# Redesigning a minibinder against a Streptomyces HNH endonuclease

Target, an HNH endonuclease from Streptomyces (possibly one domain of it): MNASDDDITALLRTGASNSAIVRKLRVDKHRVARLRQAAGLPAHKPHLPTLEEKWATKTKRVEGGHVRWTGSKGSSAGTPVLAYRGAVVTAASVAFRIRTGRAPVGYVLPECDYHHCVAPEHVEDEPGRQKAREQLRYLMGGTARPERCVHGHDQAVHGKFEEDGVSYCGRCAAERKAAARAREAAGV

Starting binder: MESRLRRILRRIAEYPRDPYSSLLRRDPKEALREIGARAREAVNSPDFSRVVRRKANVILRIIAEAQ

Here is the predicted structure of the unmutated complex.
Amino acid sequence: MNASDDDITALLRTGASNSAIVRKLRVDKHRVARLRQAAGLPAHKPHLPTLEEKWATKTKRVEGGHVRWTGSKGSSAGTPVLAYRGAVVTAASVAFRIRTGRAPVGYVLPECDYHHCVAPEHVEDEPGRQKAREQLRYLMGGTARPERCVHGHDQAVHGKFEEDGVSYCGRCAAERKAAARAREAAGV
Amino acid sequence: MESRLRRILRRIAEYPRDPYSSLLRRDPKEALREIGARAREAVNSPDFSRVVRRKANVILRIIAEAQ
């Protein structure tokens, strides 16, 4: 292929790399480099994807509004993960940031029935899971939990919901664990 | 004995873990009325999380199909 200097320069002005032009037009690499310099164009800087752009390349939509992860998986549990700027993040945490525009509090997990779903609309951080569990309890005919436990602890601060909607006082649970540890130590 | 209304409630009380199985122990007519009302509230309120609104929409679809 006998591409002209104008053909090469036009591709250079589109932002193509030297190697891409060499492959496309089958021209000498030193000729492309001379033409880039002659045109006053800087060395090619590849587009670096954002975290969200990289995330999007590793997803497939699935029926039911779920999203399947097609990228890397970490740990023995197969958790969807993504390497970005020398760090590894979970794909679910990126999905949460896409939906909310903020960093999550605690782990981000799907609150749907699709294993390892990374759909932005299906993932929640710890406060979101607690809110969802309370609301599911209500939706399914449950009553609101008391404002205070039997020991007077404020359940807006200390209250937790299990995955099954059962409520408990986190402070009472922590105090029971501490007391059990103290009894075990004393019995040694 | 399982009734038509209990089958509808069972479809609403979803596997693999039914954290609200007490729903199936209630009077089915009253339970279905209450759950339907709460589901309609949920789909119309931004205070409910997206996951809960999605569940509420499934509930309403199941109820409508049973008509």

No binding was measured; all structures and outcomes here were computed by a predictive model.

## L23F + F48S + A56W

In the starting binder, the first incumbent, L23 grazed target M140, loop residue F48 lay against target Q135 and Y138, and A56 met target L139. With these changes, binding was expected to fall far below the incumbent's. No reliable pose emerged. Removing an aromatic ring or crowding L139 with tryptophan could have been responsible.

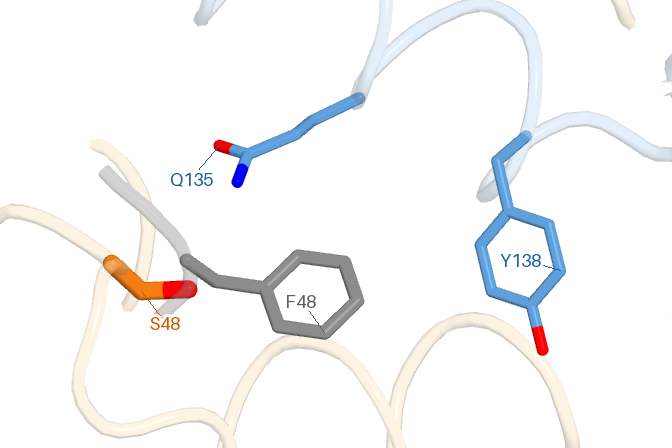
F48S overlaid on the incumbent's pose near target Q135 and Y138, with old side chains gray, new ones orange and target residues blue. Only one of the repeated predictions is pictured each time, with dashes for its possible hydrogen bonds; a bond that most other predictions lack is treated as absent in the text.

## R38A + A39E + E41D

On binder helix 3, R38 hydrogen-bonded to the backbone of target Y138 and G142, A39 brushed target L139, and E41 hydrogen-bonded to Y138. Predicted binding dropped sharply, and the model could not place the binder with confidence. Alanine cannot make arginine's side-chain bonds, and aspartate may have been too short to replace glutamate.

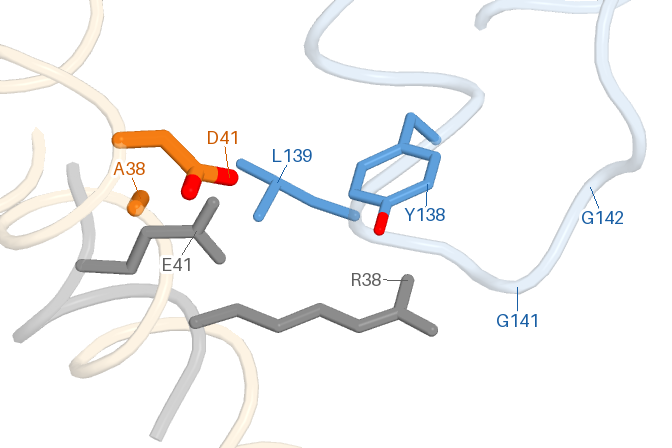
R38A and E41D near target Y138, L139, G141 and G142.

## Y20I + I35K + R50L

Binder Y20 rested on target L136, R137, M140, D164 and G165, I35 touched target M140, and R50 formed a salt bridge with target E121 close to the positively charged R99. The changes were predicted to be roughly neutral, and the incumbent stayed. The pose shifted: I20 lost steady contact, K35 hydrogen-bonded to the M140 backbone, and L50 leaned on E121. The salt bridge appeared dispensable.

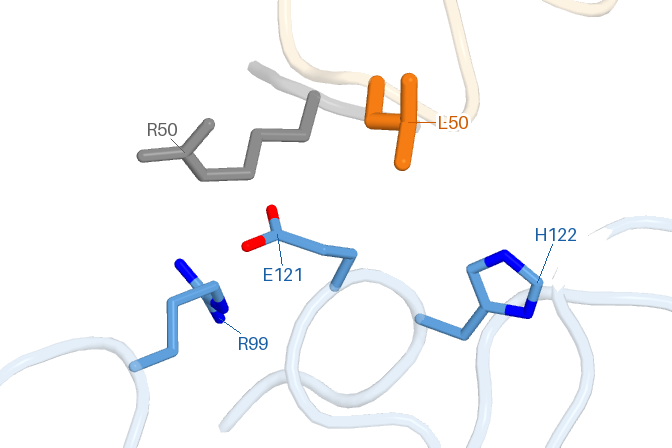
R50L near target R99, E121 and H122.

## D18G + P19N + S49A

Among these binder loop residues, D18 had no steady contact, P19 touched target D164, and S49 hydrogen-bonded to target Q135 through both backbone and side chain. The changes reinforced the modelled interaction, and this candidate became the incumbent.

A49 kept the backbone bond and settled against target A132, while binder P16 reached target D113. G18 remained out of steady contact, and N19 only skimmed D164. A methyl group may suit the nonpolar A132, although altered loop flexibility could also explain the gain.

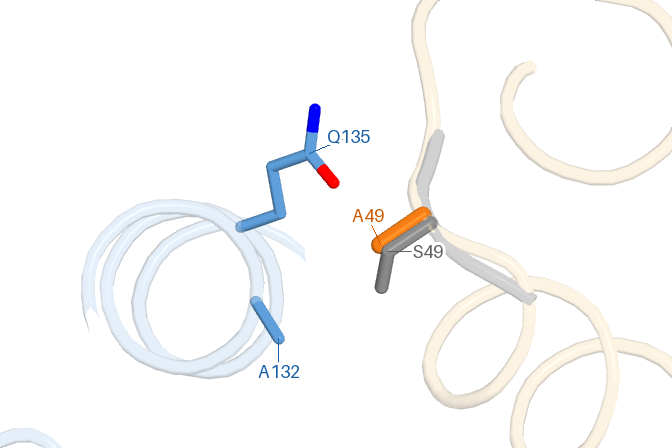
S49A near target A132 and Q135.

## R38L + D47H + R50K

Binder R38 gripped the target backbone at Y138 and G142, the backbone of D47 bonded to target K131 and Q135, and R50 paired with target E121. These changes seemed to leave predicted affinity lower. L38 still touched Y138 and L139 but made no hydrogen bonds, H47 lost K131, and K50 formed no salt bridge. Binder I35, E41 and K55 also lost contacts, so the region around R38 may have loosened.

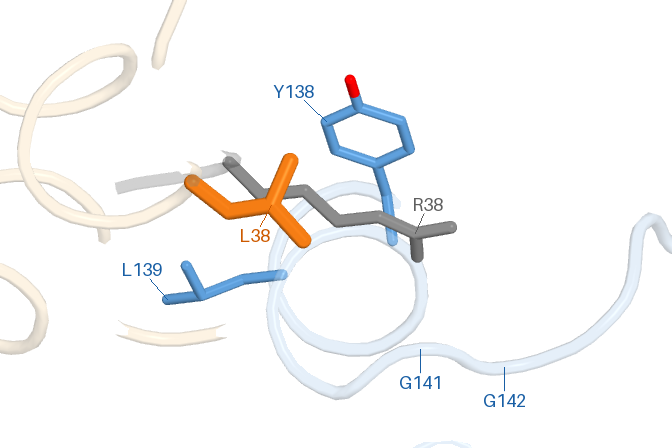
R38L near target Y138, L139, G141 and G142.

## L23I + R26L + D47N

Binder L23 and R26 lightly touched target M140 and G141, respectively, and D47 bonded to target K131 and Q135. Binding was expected to stay level with the incumbent, which was retained. I23 sat more firmly against M140, and L26 had no steady contact. N47 kept both backbone bonds, suggesting that the negative charge was unnecessary.

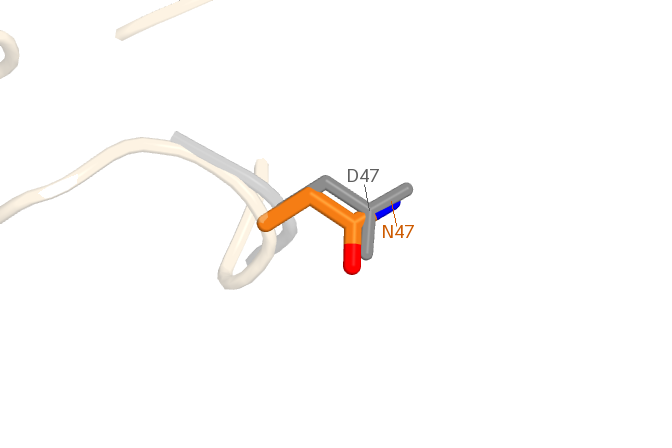
D47N, with no target residue close enough to be drawn.

## E41F + K55R + I59N

Binder E41 bonded to target Y138, while on helix 4, K55 lay along target L136, L139 and M140, and I59 met L139. Predicted binding fell steeply, leaving no dependable pose. Phenylalanine could not supply the hydrogen bond, and polar asparagine probably suited L139 poorly.

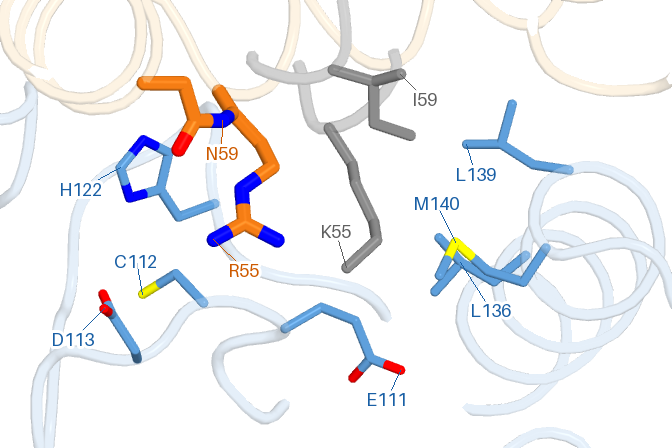
K55R and I59N overlaid on the incumbent's pose near target H122, L136, L139 and M140.

## D47H + A49G + I59L

The binder backbone at D47 and A49 bonded to target Q135, with D47 also reaching target K131 and A49 touching target A132. I59 met target L139. The model rated the changes about neutral, so the incumbent stood.

The Q135 bonds survived, plausibly because they needed no particular side chain, and L59 still covered L139. The K131 and A132 contacts vanished, perhaps offset by new bonds from binder R50, including a salt bridge to target E124.

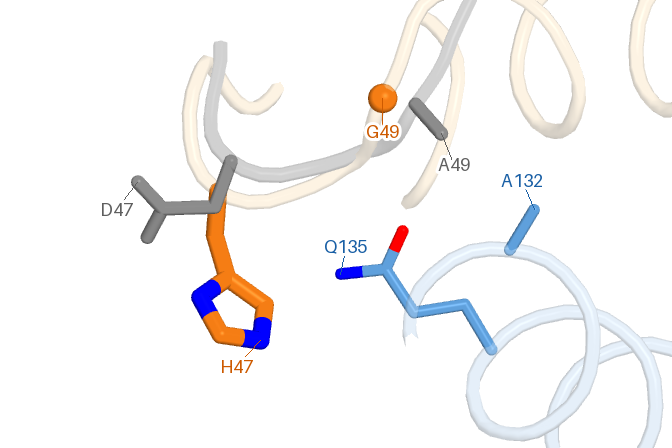
D47H and A49G near target A132 and Q135.

## P16E + R50I + K55P

Binder P16 touched target D113, R50 lay by target R99 and E121, and K55 spanned target L136, L139 and M140. The predicted interaction was essentially undisturbed, and the changes were not kept. I50 touched R99 and E121 without a salt bridge, and P55 had no steady contact. New contacts from E16 to L136 and M140, and from binder V51 to target H122 and E124, may have balanced these and other losses.

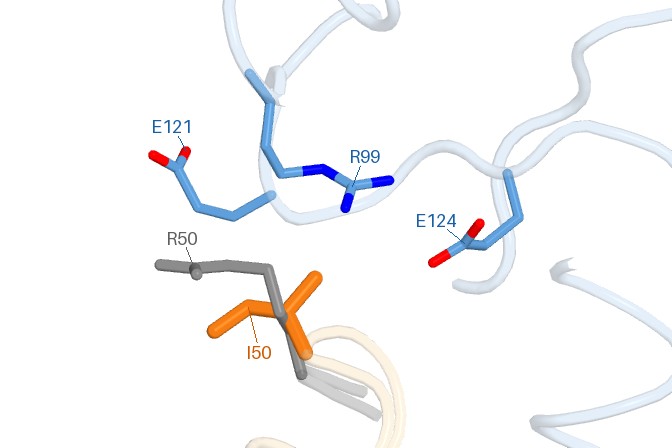
R50I near target R99, E121 and E124.

## Y20R + R38E + E41L

Binder Y20 contacted target L136, M140 and D164, while R38 and E41 both bonded to target Y138. Affinity appeared much lower in the prediction, which found no trustworthy pose. Glutamate cannot donate hydrogen bonds to backbone carbonyls as arginine can, and leucine has no polar side-chain group, so both links to Y138 were probably lost.

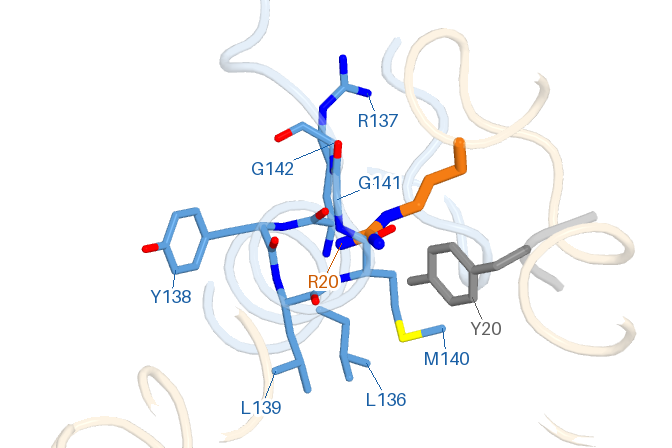
Y20R overlaid on the incumbent's pose near target residues L136 through G142.

## R38L + A39R + F48Y

Binder R38 and F48 both lay against target Y138, and A39 grazed target L139. Binding was expected to decrease greatly, and the pose became uncertain. The earlier R38L candidate had still docked, so the bulky R39 or the hydroxyl of Y48 may have added to the damage.

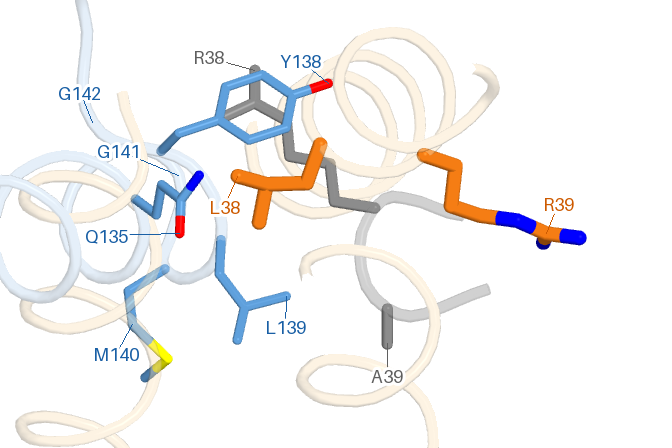
R38L and A39R overlaid on the incumbent's pose near target Q135, Y138, L139 and M140.

## P16V + Y20H + R50P

Binder P16 touched target D113, Y20 touched target L136, M140 and D164, and R50 paired with target E121 beside R99. Predicted binding went up, making this the new incumbent.

V16 and H20 both contacted M140, and P50 rested on R99, although binder K55 lost target L139 and M140. Valine may have helped bury the methionine, and proline often suits the start of a helix. Relief of repulsion from R99 was probably not the whole explanation, since leucine and isoleucine at 50 had appeared in neutral candidates.

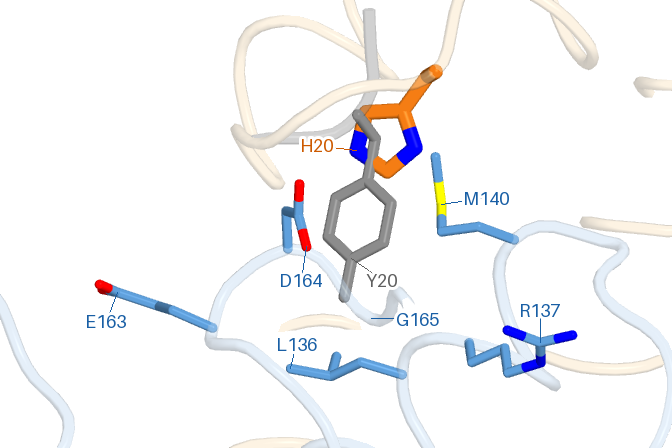
Y20H near target L136, R137, M140 and D164.

## G36E + A49S + P50R

Binder G36 had no steady contact, A49 touched target A132 and Q135, and P50 met target R99. The model marked this as probably a worse binder. E36 stayed clear of the target, S49 regained its side-chain bond to Q135, and R50 regained its salt bridge with target E121. Renewed repulsion from R99 or the loss of proline's rigidity may have outweighed those bonds, though an effect of E36 could not be excluded.

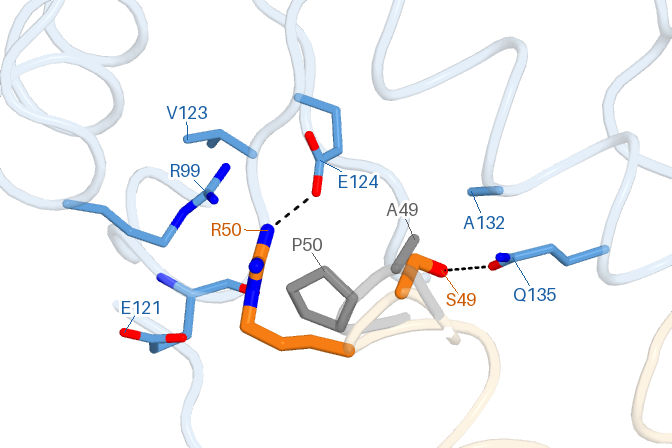
P50R and A49S near target R99, E121, A132 and Q135.

## V16I + I35A + F48R

Binder V16 and I35 touched target M140, and F48 lay against target Q135 and Y138. The changes severely undermined the modelled interaction. I16 kept M140, but A35 lost it, R48 reached only Q135, and binder E41 let go of Y138. The phenyl ring may have helped hold Y138 in place for E41.

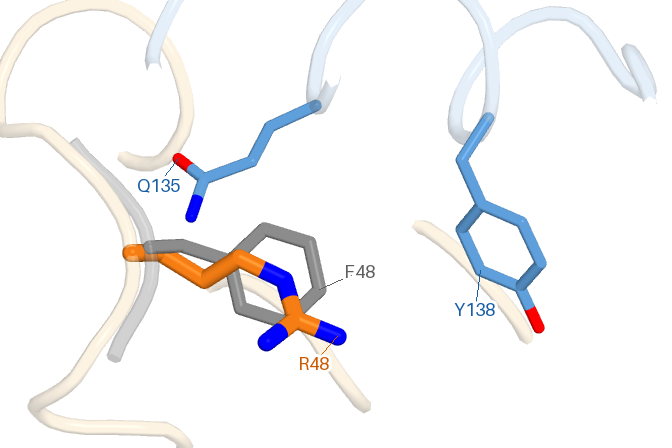
F48R near target Q135 and Y138.

## H20F + I35V + A56M

Binder H20 and I35 touched target M140, and A56 skimmed target L139. Predicted affinity came out lower. F20 and V35 kept M140, and M56 pressed against L139. However, binder R38 lost its bond to target G142, and binder E41 and F48 no longer rested on target Y138. The extra bulk at 56 may have nudged them out of position.

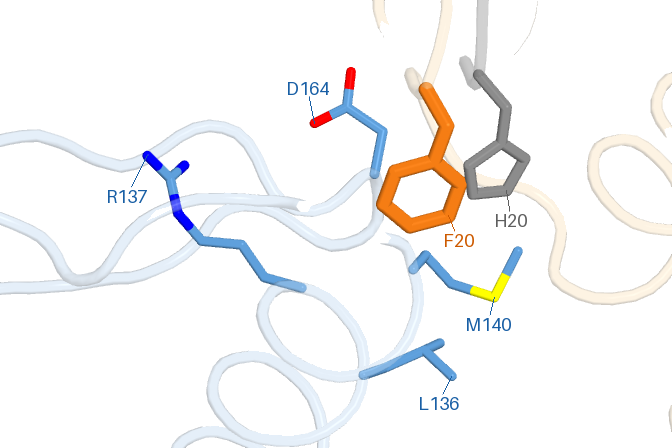
H20F near target L136, R137, M140 and D164.

## The final design and what the target wants

The best design carried P16V + D18G + P19N + Y20H + S49A + R50P. It was predicted to bind far better than the start, with a confidently modelled interface.

Final binder: MESRLRRILRRIAEYVRGNHSSLLRRDPKEALREIGARAREAVNSPDFAPVVRRKANVILRIIAEAQ

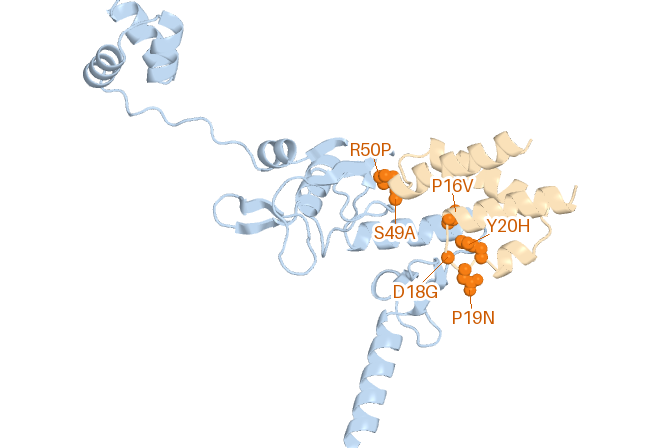
The final complex, with the target pale blue, the binder pale orange and side chains that differ from the start as orange spheres.

Because changes always came in groups, each residue's role is an inference. The predictions favor holding target Y138 with a long hydrogen-bond donor at binder R38, an acceptor at E41 and a phenyl ring at F48. Every candidate that altered one of these fared worse.

They also favor a largely nonpolar cover for target M140, formed by binder I12, V16, H20, L23 and I35. Aliphatic side chains at binder V52 and I59 suit target L136 and L139. The binder backbone at 47 and 49 should stay within bonding reach of target Q135, with alanine at 49 and proline at 50 in the preferred combination.

The predictions argue against bulk at binder 56 and charge at 39, both beside target L139, and give little reason to pursue a salt bridge from binder position 50 to target E121.